# Designing a nanobody against Holliday junction resolvase RuvX

The starting design is a 113-residue nanobody that lays its three CDR loops and part of its framework against Holliday junction resolvase RuvX from Mycoplasmopsis.

Target sequence: MRKLALDIGAASCGFAITDEQEIISSSLINLKFPENDFERIYEQIKIYLSEYKIDGLVIGYPLKIDGSKSSTTLMVEEVTERIKEIFNLPILFVNEQYSTKKAHWSND

Starting nanobody: QVQLQESGGGLVQAGGSLRLSCAASGNIDINYPMGWYRQAPGKEREFVAAIYSDGFTFYADSVKGRFTISRDNAKNTVYLQMNSLKPEDTAVYYCASGYLEYWGQGTQVTVSS

Co-folded model of the target and the binder:
Amino acid sequence: MRKLALDIGAASCGFAITDEQEIISSSLINLKFPENDFERIYEQIKIYLSEYKIDGLVIGYPLKIDGSKSSTTLMVEEVTERIKEIFNLPILFVNEQYSTKKAHWSND
Amino acid sequence: QVQLQESGGGLVQAGGSLRLSCAASGNIDINYPMGWYRQAPGKEREFVAAIYSDGFTFYADSVKGRFTISRDNAKNTVYLQMNSLKPEDTAVYYCASGYLEYWGQGTQVTVSS
């Protein structure tokens, strides 16, 4: 089973995927779409679920010093809530630098 | 409702080791990952490590090779073994579950040179 990583933006979403042993990761696409057309994200996830055995998600999340939530944070939360409703997969939030750009995940 | 309780923090010399525990109680969804986050004074909170129920682990680059996360599903407890500690590891360490829905109170780790 693999993990799928998302870097959600208002008009784009970067995707990456692990191998089954979590030793390496591969960039998939940086999906572009009209601003706030998040249905494109859900459609792309469905495509990857049909192609790979995915059992969890890793999503980049802005972790702020004061715990405040920017408009980007609220957007990520809203989109992620929808993803949770549609796919019912376990979700891990990480600092944005660890989502798709640094896809080094391991069982070490 | 879910309650998370951290333990095991303290003062340790650089190069030393600590083991943190996070006991979860309540109606926790055991299929969601559990993890550790930390925050030093004046810094953003940062991800440290997480473990999924199937044993899959994910680490921040800054702790990879030094920290090991593990999980005892029967006890609903997650552990963080911290070896080769550095002063830069000084922070309050928080246990969290799911996608940050539940947080513990935090435990202080202080690494002296």

All structures and binding effects here are computed, not observed. Numbering is sequential along each chain and follows no antibody scheme.

The binder sits over the target strand running from Ile91 to Val94. CDR1 lies by target Pro90, CDR2 covers target Leu92 and reaches Lys3, and CDR3 meets target Phe93 and the helix bearing Lys84. The binder's framework residues Tyr37 and Phe47 add hydrogen bonds. Each trial replaces binder residues in the baseline, the best design so far.

## Trial 1

Serine goes in place of Asp54 and leucine in place of Phe56, both in CDR2. The aspartate pairs with target Lys3 near Asp55, while the ring touches target Lys3, Thr18, Glu22 and Trp105. In this model, the pair appears to leave the binder far worse at binding. No reliable pose emerges, perhaps because a salt bridge and broad packing disappear together.

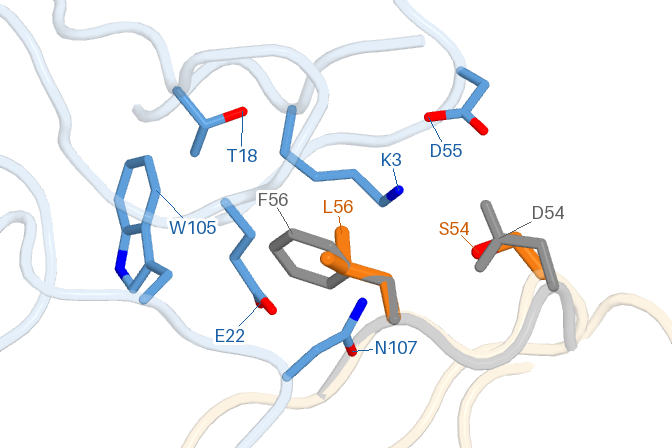
Ser54 and Leu56 overlaid on the baseline pose near target Lys3 and Glu22, with old side chains gray, new ones orange and target residues blue. In every panel, a dashed line is a polar contact in that particular model; a bond that most other predictions lack is treated as absent in the text.

## Trial 2

CDR3 takes lysine in place of Tyr99 and isoleucine in place of Leu100. The tyrosine touches target Thr80, Lys84, Ile91 and Phe93 and hydrogen-bonds to Glu81; the leucine meets target Tyr61 and Phe93. Swapped into the baseline, these replacements severely impair predicted binding. The binder's placement becomes uncertain, and repulsion from target Lys84 is one plausible cause.

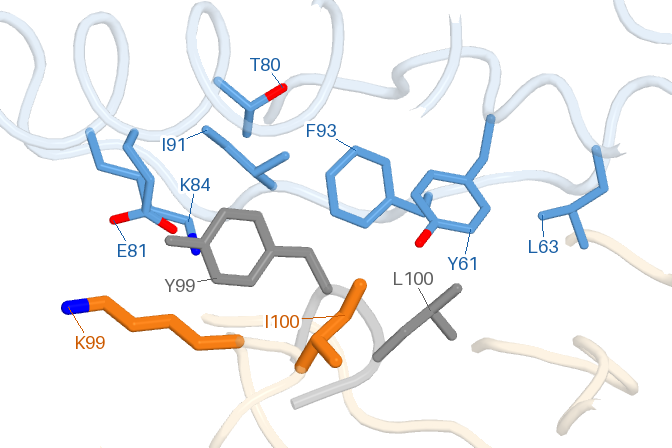
Lys99 and Ile100 with target Tyr61, Lys84 and Phe93.

## Trial 3

CDR2 takes lysine in place of Thr57, which has no lasting contact, and serine in place of Phe58, which rests against target Leu92, Val94, Tyr98 and Trp105. The prediction is a large regression from the baseline. No dependable pose remains, possibly because serine cannot cover that hydrophobic patch.

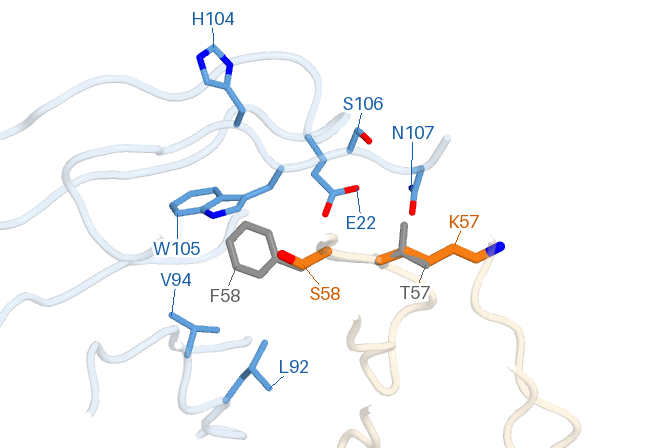
Lys57 and Ser58 overlaid on the baseline pose near target Leu92, Val94 and Trp105.

## Trial 4

Serine in place of Phe58 now comes with proline in place of Thr57 and leucine in place of CDR3's Gly98, which grazes target Ile91. If these go ahead, the baseline is expected to remain much the better binder. The complex is unresolved; the lost ring, a constrained backbone or crowding at binder position 98 could each contribute.

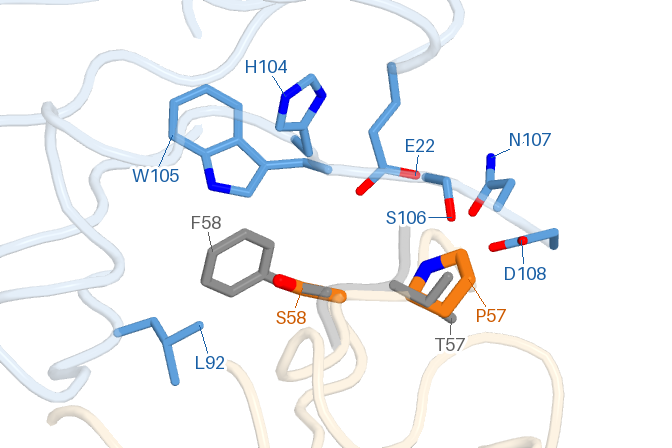
Pro57 and Ser58 overlaid on the baseline pose near target Leu92, Trp105 and Ser106.

## Trial 5

Phenylalanine goes in place of CDR1's Pro33, which touches target Pro90, Ile91 and Leu92, and aspartate in place of Phe58 on the hydrophobic patch. The modelled binder appears far worse at binding. It finds no convincing position, and burying a charge where a ring lay may be part of the cost.

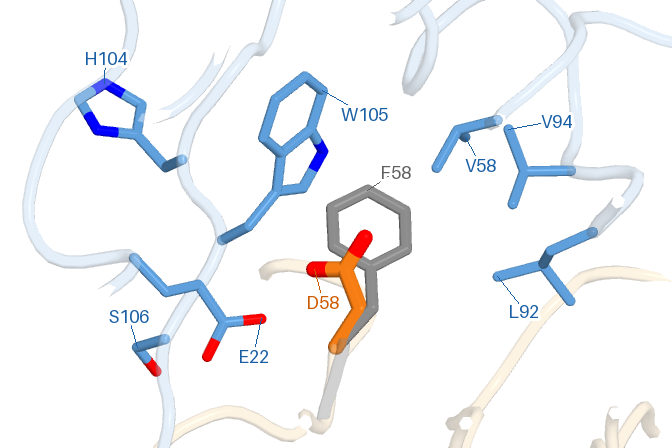
Asp58 overlaid on the baseline pose near target Leu92, Val94 and Trp105.

## Trial 6

Glutamine goes in place of CDR1's Tyr32, which lies against target Pro90 and Ile91, and isoleucine in place of Leu100, beside target Tyr61 and Phe93. Swapped in, they leave predicted binding about the same, and the baseline stays. Gln32 hydrogen-bonds to the backbone of target Ile91, and Ile100 keeps both aromatic partners. This tolerance points to Lys99 as the likelier problem in trial 2.

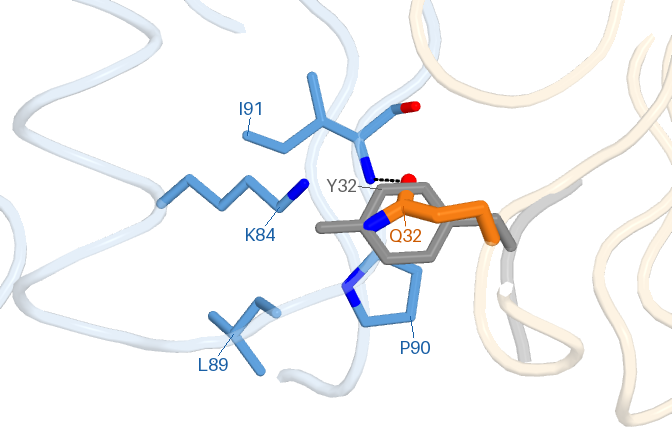
Gln32 with target Pro90 and Ile91.

## Trial 7

Tryptophan goes in place of CDR2's Tyr52 and aspartate in place of Tyr99. The first tyrosine touches target Lys3, Pro90 and Leu92 and hydrogen-bonds to the Leu57 backbone; the second lies against target Lys84 and its neighbours. The prediction is a large improvement, and both replacements enter the baseline.

Trp52 gives up the hydrogen bond but extends its packing to target Gly56 and Leu57. Asp99 forms a salt bridge with target Lys84 and a main-chain hydrogen bond with Ile91, while binder Phe56 gains contact with target Asn107. Wider packing and charge pairing may both help, though their shares cannot be separated.

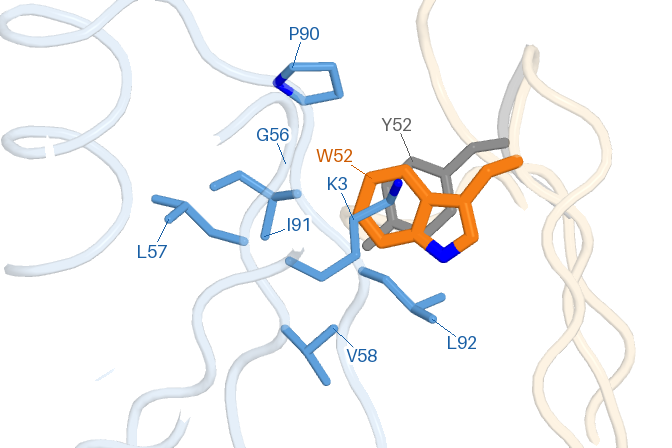
Trp52 with target Lys3, Gly56, Leu57, Pro90 and Leu92.

## Trial 8

Lysine goes in place of Tyr32, arginine in place of Asp54 and asparagine in place of Phe56. Tyr32 touches target Pro90 and Ile91; Asp54 pairs with target Lys3 but lies near acidic Glu22 and Asp55; Phe56 touches target Lys3, Glu22 and Asn107. With these in place, the baseline is predicted to be outperformed, and all three carry forward.

Arg54 forms a salt bridge with target Asp55, and Asn56 hydrogen-bonds to target Glu22. The backbone of binder Arg45 gains a bond to target Asn95, while binder Trp52 loses target Leu57. A better match to the acidic residues may outweigh placing Lys32 near the like charge of target Lys84.

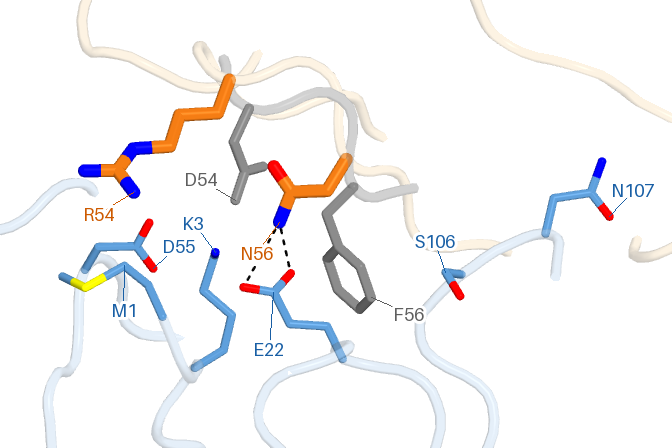
Arg54 and Asn56 with target Lys3, Glu22 and Asp55.

## Trial 9

Tyrosine goes in place of Trp52, which now covers target Lys3, Gly56, Val58, Pro90 and Leu92, and serine in place of Phe58, now against target Leu92, Val94, His104 and Trp105. In this model, binding appears far weaker. No trustworthy pose forms, plausibly because both side chains around target Leu92 shrink at once.

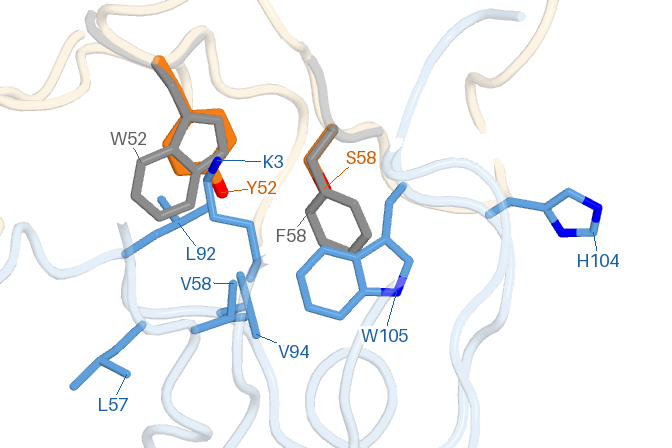
Tyr52 and Ser58 overlaid on the baseline pose near target Lys3, Leu92 and Trp105.

## Trial 10

Tryptophan goes in place of Phe58 on the hydrophobic patch, and leucine in place of Gly98, whose backbone now hydrogen-bonds to that of target Phe93. Swapped into the baseline, they sharply impair predicted binding. The pose is uncertain, but either larger side chain might hold the binder away from the strand.

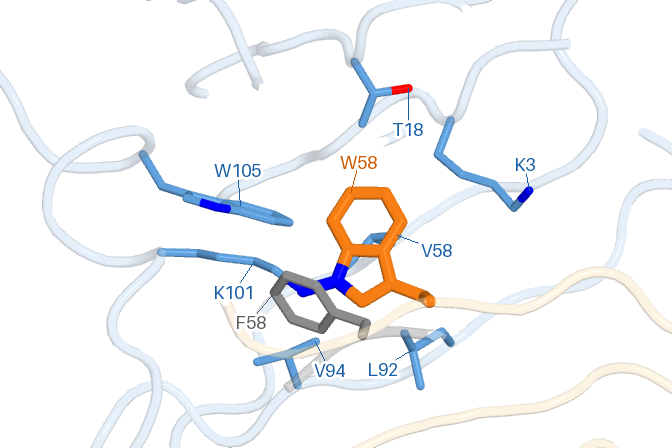
Trp58 with target Leu92, Val94 and Trp105.

## Trial 11

Serine goes in place of Asn56, threonine in place of CDR2's Tyr59 and glutamate in place of Gly98. The old residues respectively bond to target Glu22, brush His104 and Ser106, and bond to Phe93. The computed result is a large regression.

Ser56 keeps the bond to target Glu22, Thr59 bonds to the backbone of target His104, and Glu98 meets target Pro90 and Ile91. The main-chain bond to target Phe93 is gone, which may matter more than the added contacts.

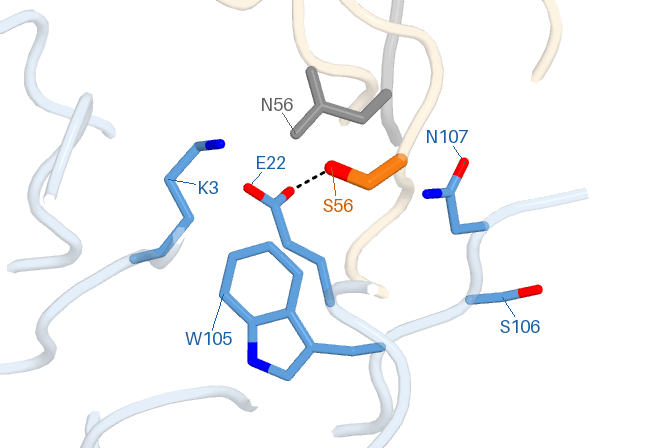
Ser56 with target Glu22 and Asn107.

## Trial 12

Phenylalanine goes in place of Trp52 and alanine in place of Phe58, both over target Leu92, with asparagine in place of Gly98 beside target Phe93. If these go ahead, the baseline is expected to bind far better than the variant. No clear pose survives, consistent with reduced hydrophobic cover, disturbed backbone pairing or both.

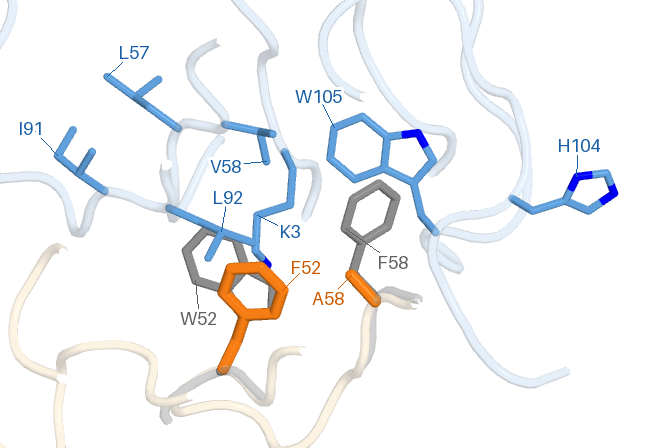
Phe52 and Ala58 overlaid on the baseline pose near target Lys3, Leu92 and Trp105.

## Trial 13

Aspartate goes in place of CDR1's Asn31, glutamate in place of Tyr59 and threonine in place of Asp99. The first two old residues only skim the target, whereas Asp99 holds target Lys84 and Ile91. The modelled binder appears worse at binding.

Asp31 and Glu59 make little or no contact. Thr99 rests on target Ile91 and Phe93 without the salt bridge or backbone bond. Binder Glu101 pairs with target Lys84 instead, apparently without making up the loss.

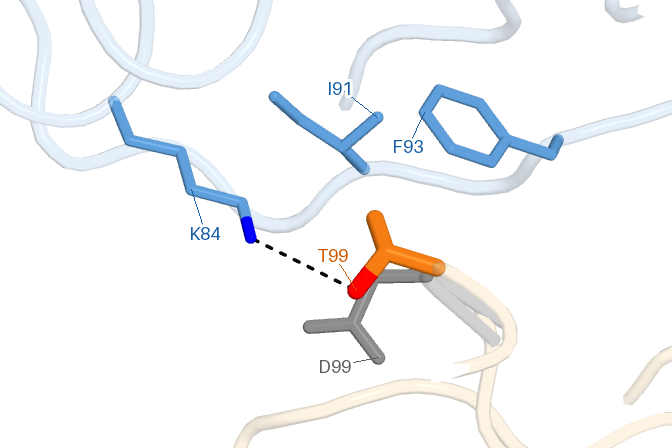
Thr99 with target Lys84, Ile91 and Phe93.

## Trial 14

Leucine goes in place of Thr57, now backbone-bonded to target Ser106, and methionine in place of Asp99, the partner of target Lys84. Swapped in, they greatly weaken predicted binding. The binder cannot be placed reliably; losing the negative charge is a possible cause shared with trial 13.

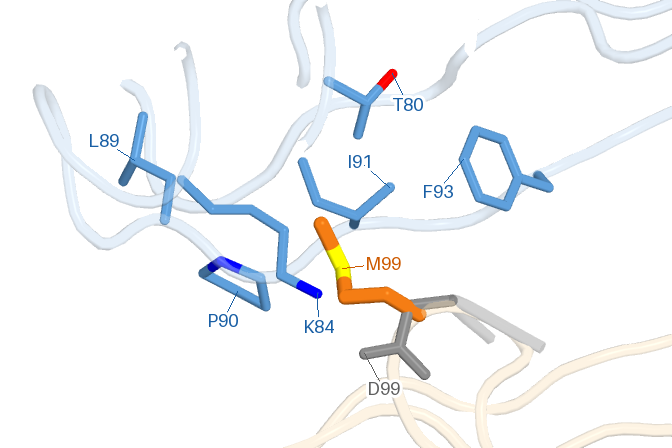
Met99 overlaid on the baseline pose near target Lys84 and Ile91.

## Trial 15

Asparagine goes in place of CDR2's Ala50, valine in place of Asn56 and isoleucine in place of Leu100. The old residues respectively touch target Leu92, Glu22, and the Tyr61 and Phe93 rings. The prediction is a steep regression, with no settled pose. Since Ile100 is tolerated in trial 6, suspicion falls on a polar group against target Leu92 or the lost bond to Glu22.

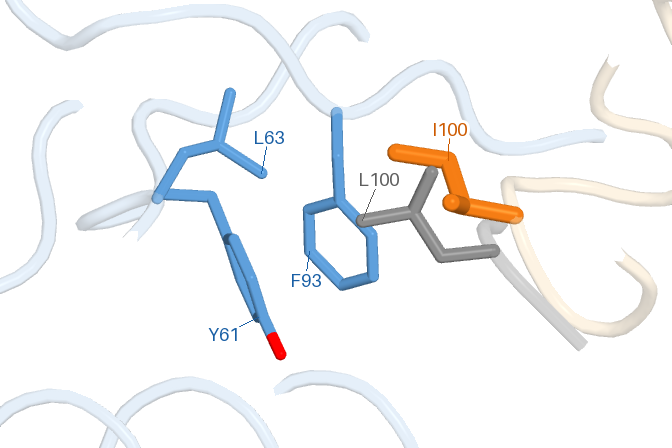
Ile100 overlaid on the baseline pose near target Tyr61, Leu63 and Phe93.

## Trial 16

Leucine goes in place of Pro33, serine in place of Asn56 and alanine in place of Gly98, at contacts with target Leu92, Glu22 and Phe93 respectively. If these go ahead, the baseline is expected to stay the better binder.

Leu33 and Ser56 keep their partners. CDR3, however, loses its backbone bonds to target Phe93 and Ile91 and its contact with Tyr61, suggesting that even a methyl group at binder position 98 may displace the loop.

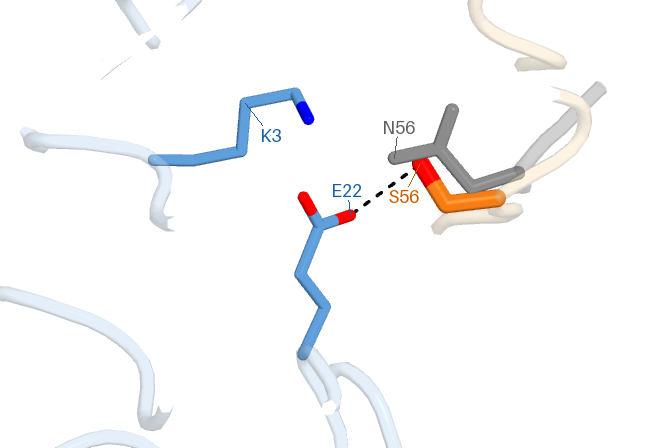
Ser56 with target Lys3 and Glu22.

## Trial 17

Valine goes in place of Phe58, over target Leu92 and Val94, and glutamate in place of Leu100, against target Tyr61 and Phe93. In this model, the pair appears to leave binding far poorer. No credible pose results; valine may be too small, and a carboxylate probably suits the aromatic surface badly.

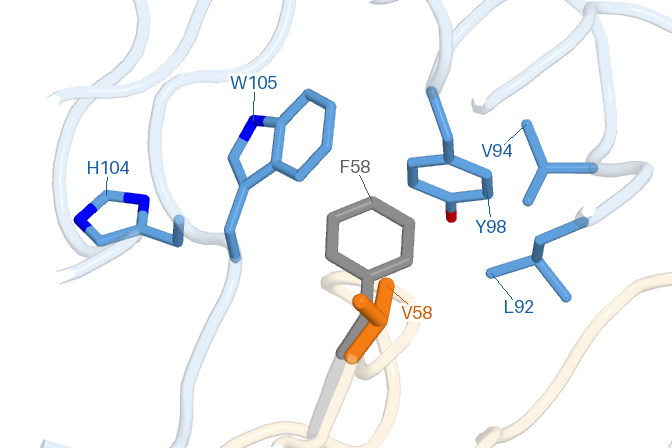
Val58 overlaid on the baseline pose near target Leu92, Val94 and Tyr98.

## Trial 18

Tyrosine returns in place of Trp52, beside target Pro90 and Leu92, and aspartate in place of Arg54, the partner of target Asp55. Swapped into the baseline, they severely impair predicted binding and leave the pose undetermined. Reduced packing and renewed acid repulsion are plausible causes. The starting design docks with both residues, so their effect seems to depend on their neighbours.

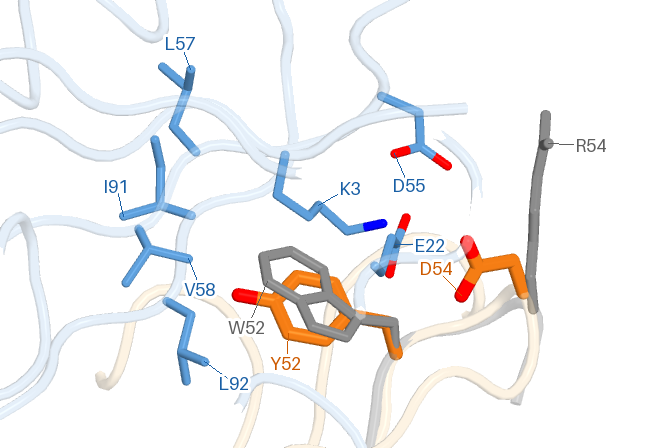
Tyr52 and Asp54 overlaid on the baseline pose near target Lys3, Asp55 and Leu92.

## Trial 19

Valine goes in place of Thr57, backbone-bonded to target Ser106, and phenylalanine in place of Leu100, against target Tyr61 and Phe93. The prediction is an improvement, and both enter the baseline. Val57 makes no persistent contact, while Phe100 keeps both aromatic partners and adds target Leu63. Fuller coverage of this patch is the likely reason, although neither replacement is tested alone.

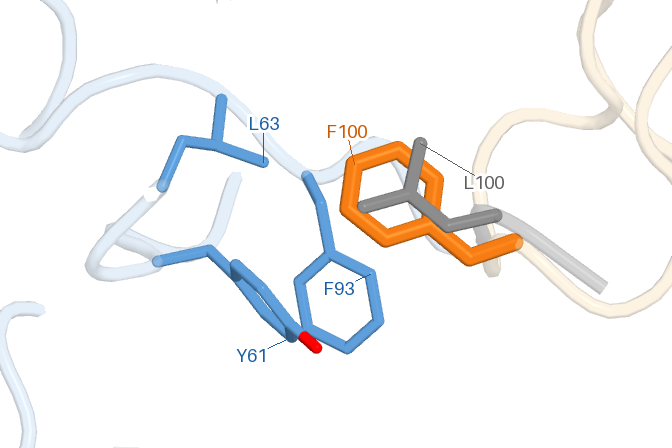
Phe100 with target Tyr61, Leu63 and Phe93.

## What the target wants

The best design comes from trial 19 and is predicted to bind far better than the start, with a confidently modelled interface. It carries Lys32, Trp52, Arg54, Asn56, Val57, Asp99 and Phe100.

Final nanobody: QVQLQESGGGLVQAGGSLRLSCAASGNIDINKPMGWYRQAPGKEREFVAAIWSRGNVFYADSVKGRFTISRDNAKNTVYLQMNSLKPEDTAVYYCASGDFEYWGQGTQVTVSS

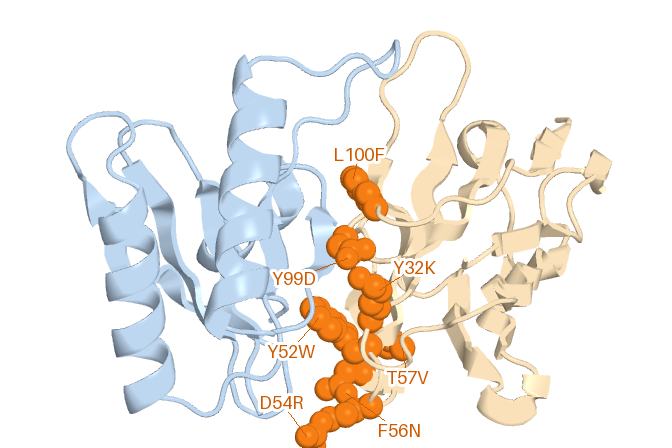
The final complex, with the target pale blue, the binder pale orange and side chains that differ from the start as orange spheres.

The predictions favor a CDR3 that pairs closely with the target strand: glycine at binder position 98, aspartate at 99 facing target Lys84, and a large hydrophobic residue at 100 against target Tyr61, Leu63 and Phe93. Around target Leu92, they favor nonpolar cover from the binder's Trp52, Pro33, Ala50 and Phe47. Binder Phe58 appears worth keeping, since every variant replacing it fares far worse, although it is never changed alone and ends up touching only target Tyr98.

At the polar edge, the predictions favor a hydrogen-bonding side chain at binder position 56 for target Glu22. Arg54 may suit this acidic area, but its salt bridge is absent from the final model, and Lys32 has no demonstrated benefit of its own. The binder's framework contacts, including Tyr37, Glu44 and Phe47, remain untested.

On the evidence of these combined replacements, the predictions disfavor any side chain at binder position 98, smaller residues at 52 or 58, loss of the acid at 99, and polar or charged groups on the hydrophobic patches.